Mutating a minibinder against a Vibrio metallophosphoesterase

The target is a metallophosphoesterase from Vibrio, possibly one domain of the full protein, with this sequence: MNKINKSYNIMMYDLFNRNHLGNDYFVGDIHGEYELLILLLSHINFDIKKDRLFSVGDLCDRGPKSIECIELAKSNWFFPVIGNHESFILDFKNENIYAKKNWIMNGGSWWFDLGEDKQQELKNIINENFTLSLEVKTKFGNVGLVHSYYPYLEWPITKIETSQIDTKKILWNRNLDQRNIAGLDLLITGHTPINTPNYNGFNLNIDTGSGHQPSEKIYKPSLTICTLSDSEFNFFSACCGDVSEHKLKVK

The starting design was a minibinder of 67 residues: MTVKERLEKKVEEIKEETGSKAKLIEFEELWAIAIYDPQINEYYTLVYSKDGILKGRYLSDQEIDFD

Folding the sequences together gives this model.
């Protein structure tokens, strides 16, 4: 029986066994950069019949094609955890003009251009297809995904008493120094944009600033996809119509 | 004091008391103070009604130019 997160009415956890048909890929925060994602999938020759794409969430806000990115979650090859920007959609109450302004300041203006039927359709897609966490069995080992932070010592989250689950911390906390969690070999997260993927020996952050404008902090925003072998990570990053690749040997 | 003057004073209090970066932003129907607190590595916004009453504290991840 699947456990449901009461705050957002989504599944708490999903488990994906090893893919014997094709490859698994992991993507950072997309933030409406649908065309960058299509460029990356084309570059790696992604096969929607064999391959799987796992997302750390934040498909929407900032970039130009939030609807298209959320709609990918209906497919049988794209598997997102919920991000804090999807929580804006689920939390928003129409009467709260103050919360509306905060969301707009965070790139959410596109939502308020939609009719009510479309808004409800997108909420349904999120409730039905996003999870709070997920796990993938891979050649590298057991790989977990949450949007930003996993504050517990044991995996999976279904072992944690419901009253102890702090969903806000899982979606919003900016701790980049996450430690070993019993039951996992790798934790992949996003949320905090960085110039290049960061791996501390357990936690891999793959949010390279998709949807952001260039700044002193993030000088070349990009969308990054990662694939894993038993001993290295391979990264593909899209910016400005181009894809770059680099590898990190981890064993 | 005007609402703006009161909220600018609040900005300076936040900076001094917590070491945060903060900036007052005026909108047509409300005010916002955008804040970055380096002690907890958190972005948040204090949102006020037009007449200067605090209406909410909201988490944020939009980087604001505080200068």
């Amino acid at each position: 029986m699947n456990k449901i997160n009461k705050s957002y009415n989504i599944m708490m956890y999903d488990l994906f066994n090893r893919n014997h048909l094709g490859n698994d890929y992991f993507v950072g925060d997309i933030h409406g950069e649908y065309e960058l994602l299509i460029l990356l999938l084309s570059h790696i020759n992604f096969d929607i019949k064999k391959d799987r794409l796992f997302s750390v969430g934040d498909l929407c806000d900032r970039g130009p094609k939030s609807i298209e990115c959320i709609e990918l979650a209906k497919s049988n090859w794209f598997f997102p955890v919920i991000g804090n920007h999807e929580s804006f959609i689920l939390d928003f109450k129409n009467e709260n003009i103050y919360a509306k302004k905060n969301w707009i300041m965070n790139g959410g203006s596109w939502w308020f251009d939609l009719g009510e039927d479309k808004q409800q359709e997108l909420k349904n897609i999120i409730n039905e297809n996003f999870t709070l966490s997920l796990e993938v069995k891979t050649k590298f080992g057991n790989v977990g995904l949450v949007h930003s932070y996993y504050p517990y010592l044991e995996w999976p989250i279904t072992k944690i008493e419901t009253s102890q689950i702090d969903t806000k911390k899982i979606l919003w906390n900016r701790n980049l120094d996450q430690r070993n969690i019993a039951g996992l070999d790798l934790l992949i997260t996003g949320h905090t944009p960085i110039n290049t993927p960061n791996y501390n020996g357990f936690n891999l952050n793959i949010d390279t600033g998709s949807g952001h404008q260039p700044s002193e902090k993030i000088y070349k925003p990009s969308l990054t996809i990662c694939t894993l072998s038993d001993s290295e990570f391979n990264f593909f990053s899209a910016c400005c119509g181009d894809v770059s690749e680099h590898k990190l040997k981890v064993k | 004091m005007t609402v703006k003057e009161r909220l600018e004073k609040k900005v300076e209090e936040i900076k001094e008391e917590t070491g945060s970066k903060a900036k007052l932003i005026e909108f047509e129907e409300l005010w916002a103070i955008a804040i970055y607190d380096p002690q907890i590595n958190e972005y948040y916004t204090l949102v006020y009604s037009k007449d200067g009453i605090l209406k909410g504290r909201y988490l944020s991840d939009q980087e604001i130019d505080f200068d």

The site combined helical residues of the target, among them Y98, K101, N102, M105, N106, K168 and W172, with loop residues such as R62 and R174. The binder faced it with a set of strands and the loop that follows the fourth strand. Every structure and effect described here was computed, and none has been confirmed by experiment. Each design was made from the best one so far, the working design, and compared with it.

The first design carried D61L and was a much poorer predicted binder. In the starting design, the binder's loop residue D61 hydrogen bonded to the target's N84 and H85, rested against H85, and made backbone hydrogen bonds with the target's R62 and N106. With leucine there, no reliable binding arrangement emerged. Leucine did remove a negative charge lying close to the target's own D58, but its side chain cannot hydrogen bond, and the polar surroundings probably made that a bad exchange.

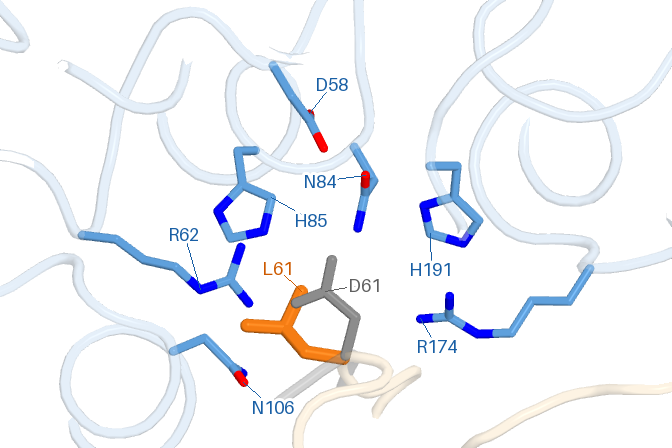
D61L near the target's D58, R62, N84, H85, N106, R174 and H191, with the old side chain in gray, the new one in orange and target residues in blue. Throughout, dashed lines are the polar contacts of just the one model drawn; the description keeps to bonds found in a majority of the models.

L59T, on the binder's fourth strand, was computed to be strongly unfavorable. The leucine had packed against the target's K168 and W172 while making a backbone hydrogen bond with the target's N102. The threonine variant could not be placed on the target with confidence. A tryptophan ring and the carbon stem of a lysine offer a greasy surface, which a shorter, partly polar side chain would likely cover less well.

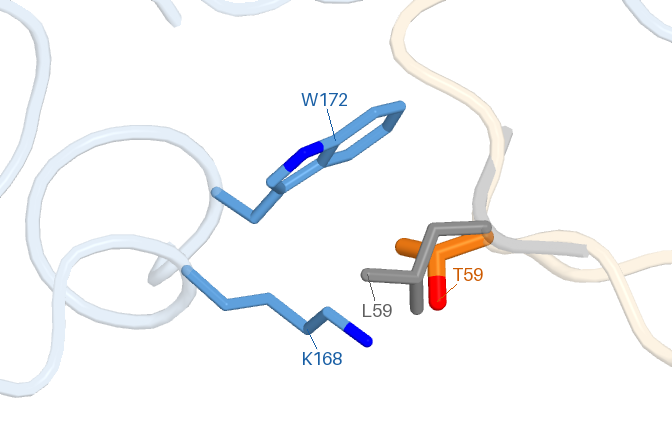
L59T beside the target's K168 and W172, with the variant overlaid on the earlier design's pose.

With E63D, predicted affinity increased. This binder loop position sat at the edge of the interface, where glutamate had only grazed the target's K217. Aspartate, which has the same charge on a side chain one carbon shorter, brushed the target's H212 and S215 instead. Contacts this faint do not explain the gain. E63D was carried forward into the working design.

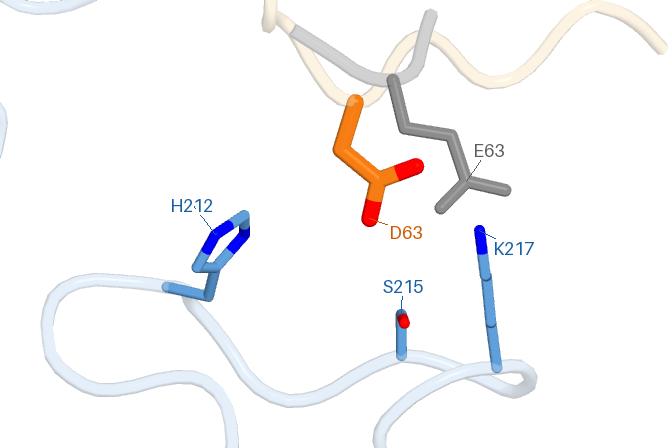
E63D with the target's H212, S215 and K217.

Next came N41E together with Q62S, and the predicted effect was negative. On the binder's third strand, N41 had packed on the target's R174 and hydrogen bonded to its backbone, whereas E41 was barely in reach of the target's R174 and N175. An acid near an arginine did not, in this case, produce a salt bridge. In the binder's loop, S62 kept the glutamine's packing on the target's M105 and its backbone hydrogen bond with N106. Elsewhere, the binder's D63 gained a hydrogen bond to the target's H212, and the binder's A32 lost contact with M105. The looser hold on R174 is a plausible cause, but neither mutation was tested alone.

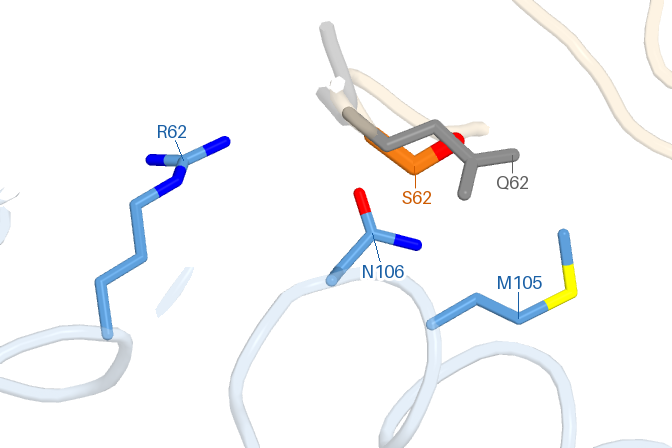
Q62S with the target's R62, M105 and N106.

Pairing I25L with K55Y lowered predicted affinity sharply. The binder's I25, on the first strand, had made only glancing contact with the target's M105, while its K55, on the fourth strand, had lain against the target's Y98. The double mutant had no dependable pose, so there were no new contacts to examine. Tyrosine is uncharged, and broader and stiffer than lysine, making it the more drastic substitution, but this design by itself could not separate the two.

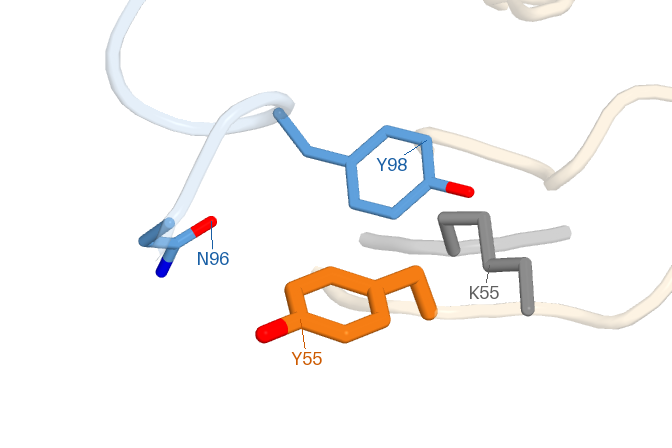
K55Y near the target's N96 and Y98.

F27Q gave a far poorer predicted binder. From the binder's first strand, F27 had packed on the target's K101 and M105, and with glutamine in its place the modelled binding mode became uncertain. Methionine and the carbon portion of lysine are good partners for an aromatic ring. A polar amide probably could not supply the same nonpolar cover.

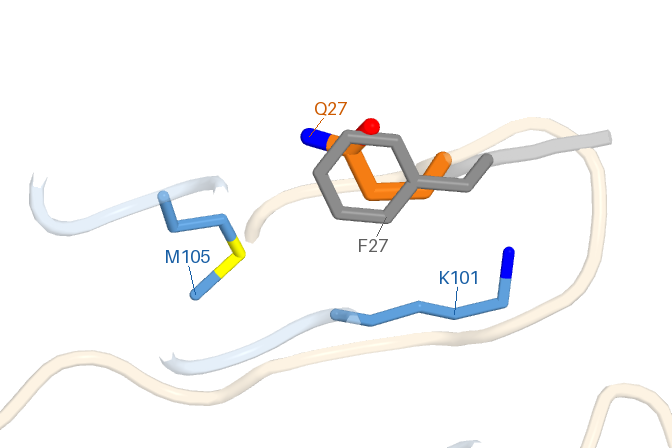
F27Q beside the target's K101 and M105.

I25L on its own left predicted affinity essentially unchanged. Leucine skimmed the target's M105 just as isoleucine had, as one might expect for two similar hydrophobic residues at the margin. This result also helped in reading the earlier pair. Since I25L was harmless alone, that large predicted loss most likely came from K55Y, although an effect of the combination could not be excluded.

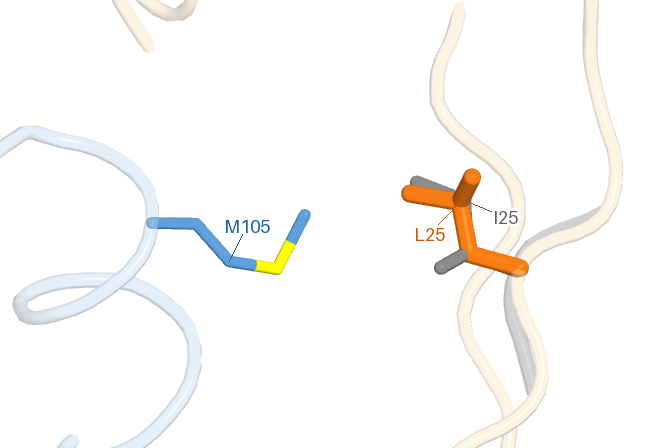
I25L next to the target's M105.

The combination of F27Q and S60A was computed to be highly unfavorable. Besides replacing the ring that lay on the target's K101 and M105, it removed the hydroxyl of the binder's loop residue S60, which had hydrogen bonded to the target's N106. No trustworthy pose was found. Because F27Q had done as much alone, the design showed only that S60A did not rescue it.

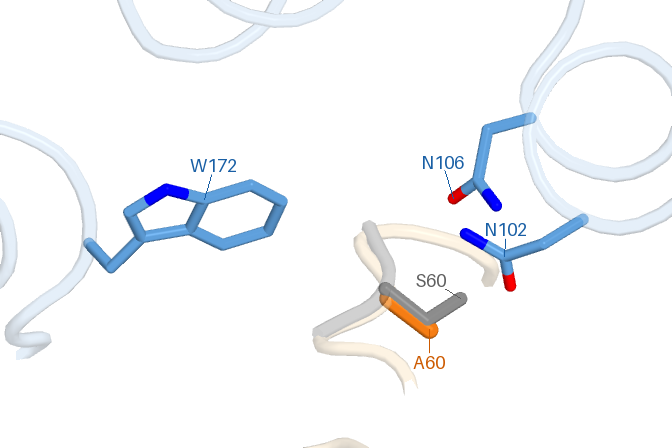
S60A among the target's N102, N106 and W172.

For D61V with Q62M, the predicted effect was strongly negative. In the working design, the binder's D61 formed salt bridges with the target's R62 and R174, in addition to its hydrogen bonds with N84, H85, R62 and N106. The binder's Q62 lay on the target's M105 and made a backbone hydrogen bond with N106. The variant's position on the target was too uncertain to show what survived. Valine, like leucine before it, offers neither charge nor side-chain hydrogen bonds, so losing the aspartate could account for the result, though Q62M may have contributed.

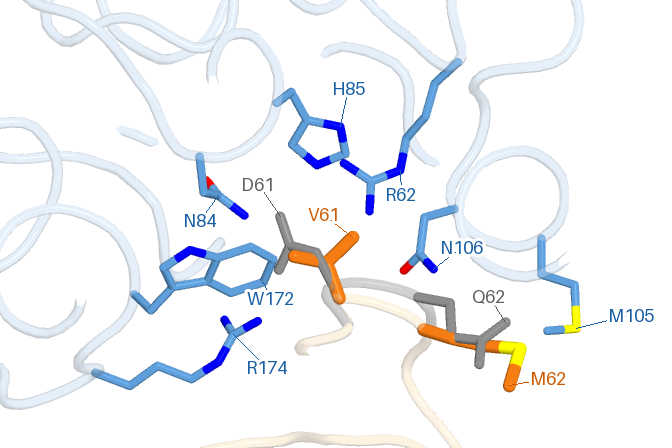
D61V and Q62M with the target's R62, N84, H85, M105, N106, W172 and R174.

Predicted affinity fell steeply when F27L and L59S were made together. The binder's L27 still packed on the target's M105 but no longer on K101. Its S59 kept the backbone hydrogen bond with the target's N102 and the contact with W172, and hydrogen bonded to K168 instead of packing on it.

The rest of the interface shifted too. The binder's I40 gained a backbone hydrogen bond with the target's N173, its E42 met W172, and its N41 now bonded to R174 backbone to backbone, in place of the earlier hydrogen bond. Meanwhile the binder's T45 lost its bond to the target's N102, and A32 left M105. The new polar contacts apparently did not make up for what was lost, but the blame could not be divided between the two mutations.

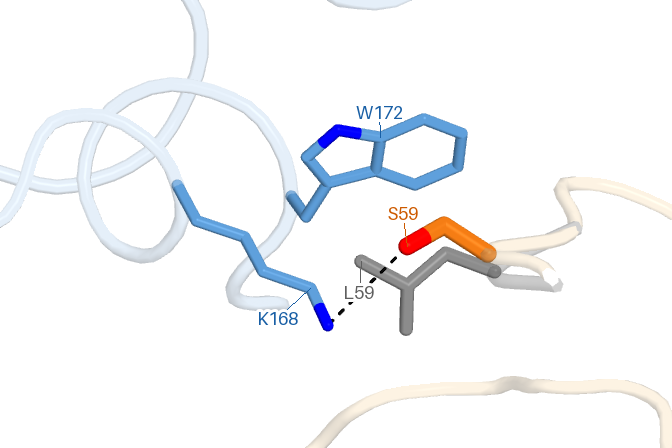
L59S beside the target's K168 and W172.

T45N and V47F, both on the binder's third strand, together gave a better predicted binder. N45 kept the hydrogen bond that threonine had made to the target's N102. Valine at 47 had touched only the target's Y98, whereas phenylalanine reached Y98, K101, N102 and M105, spanning successive turns of the helix. Some contacts were given up: the binder's A32 no longer packed on M105, its S49 drew back from Y98, and its Y58 lost a hydrogen bond to the backbone of the target's A99. The ring's wider coverage is an attractive explanation, although no design isolated it. Both mutations joined E63D in the working design.

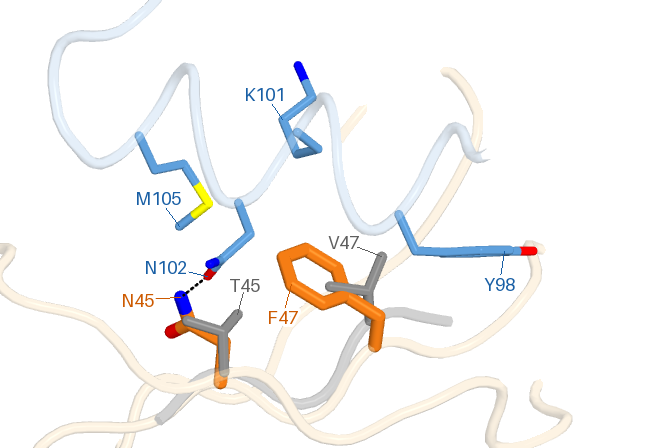
V47F and T45N with the target's Y98, K101, N102 and M105.

The predicted effect of I64V was neutral. This binder loop position had no lasting contact with the target as either isoleucine or valine, so trimming one carbon took nothing evident from the interface. The working design kept its isoleucine.

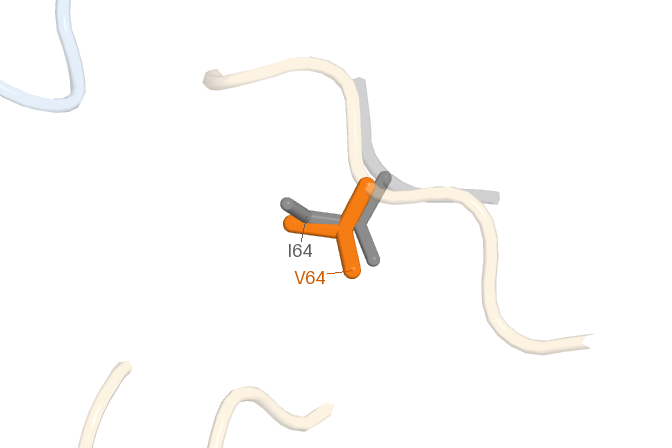
I64V, with no target residue close enough to be drawn.

E29D made no appreciable difference to predicted affinity. The binder's E29, in a loop, had just brushed the target's I97, and the shorter aspartate made no steady contact. A light touch between an acid and a hydrophobic side chain was probably worth little to begin with.

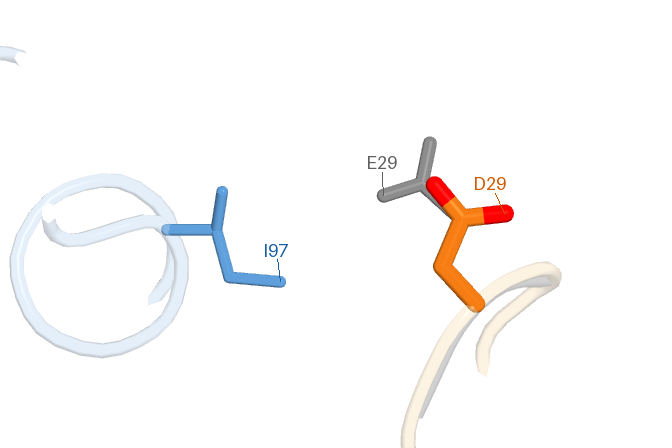
E29D near the target's I97.

Combining E29D with S49N was also computed to be neutral. The binder's D29 again fell short of the target's I97, and its loop residue 49 only skirted the target's Y98, whether as serine or asparagine. Either small polar residue seemed acceptable at this rim, and neither mutation was kept.

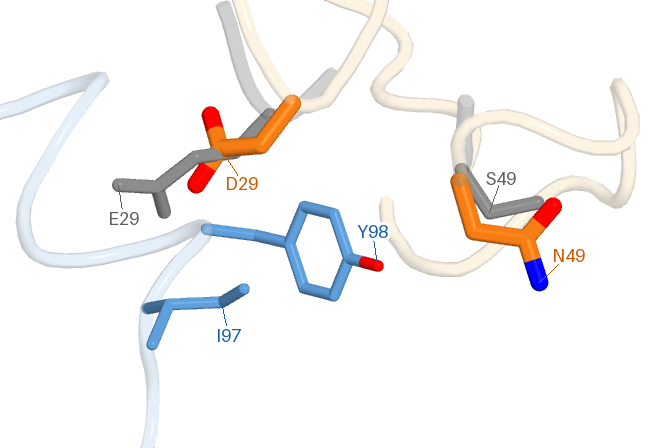
S49N and E29D near the target's I97 and Y98.

With L59F, predicted affinity decreased. The binder's F59 preserved the backbone hydrogen bond with the target's N102 and still packed on W172, but it lost the leucine's packing on K168. Taken with the threonine and serine variants, this suggested that the position depends on shape as well as hydrophobicity. Of the side chains tried, only leucine was seen to pack on both target residues.

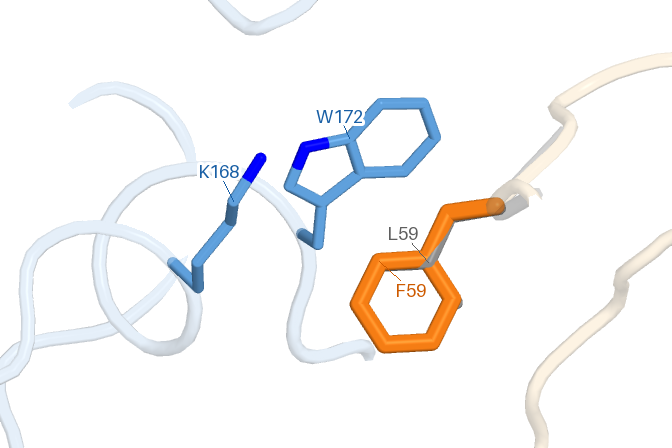
L59F beside the target's K168 and W172.

A design with E13Q and K50R was about as good a predicted binder as the working design. Position 13 lies in the binder's first helix and position 50 in a loop, and neither touched the target consistently before or after. Removing one charge and swapping another for its like seemed to matter little away from the interface.

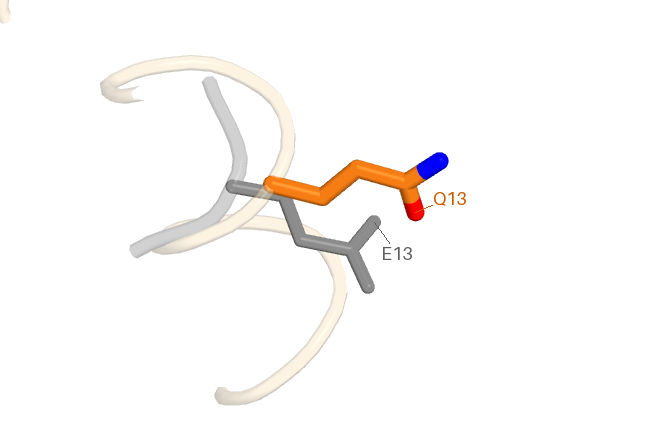
E13Q, with no target residue near enough to be shown.

V11A left predicted affinity about where it was. Neither valine nor alanine at this position in the binder's first helix made steady contact with the target. Elsewhere, the binder's R57 came close to the like charge of the target's K168, with no evident penalty. The mutation was not carried forward.

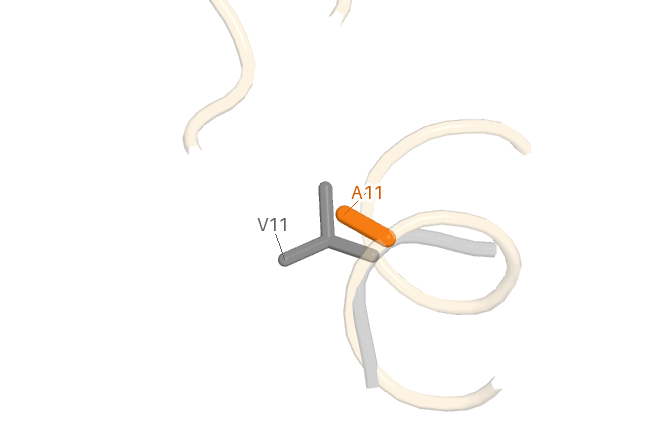
V11A, with no target residue within drawing range.

The best design overall carried T45N, V47F and E63D. It was a much better predicted binder than the starting design, and its interface was modelled with confidence. Its sequence was: MTVKERLEKKVEEIKEETGSKAKLIEFEELWAIAIYDPQINEYYNLFYSKDGILKGRYLSDQDIDFD

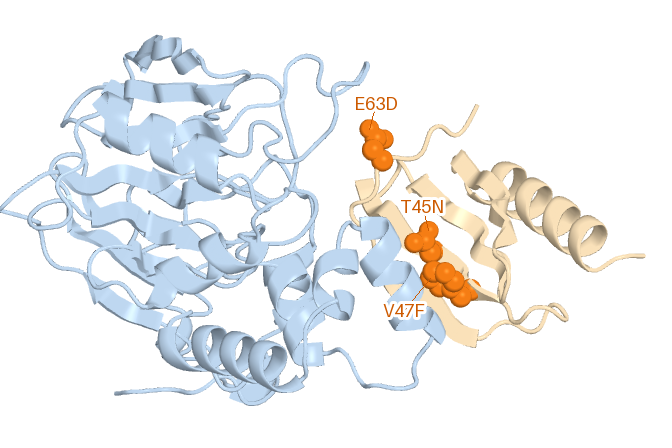
The whole final complex, with the target in pale blue, the binder in pale orange and the side chains that differ from the start as orange spheres.

For this target, the predictions favor broad nonpolar cover of the helix bearing Y98, K101, N102 and M105. The binder supplied it with phenylalanines at 27 and 47, supported by L30, K55 and Y58, while N45, introduced together with F47, hydrogen bonded to the target's N102. They also favor leucine at binder position 59, against the target's K168 and W172, and aspartate at 61, within reach of the target's N84, H85 and R174. At the binder's edge, aspartate at 63 was preferred to glutamate for reasons that remained unclear.

The binder's N41 and Y43 on the target's R174, and its S60 and Q62 at the target's N106, completed the modelled interface, though none was tested alone. The predictions argue against a hydrophobic residue at binder position 61, a polar one at 27, a small polar or aromatic one at 59 and, less directly, tyrosine at 55. The modest changes tried at binder positions 11, 13, 25, 29, 49, 50 and 64 were tolerated but brought no predicted gain.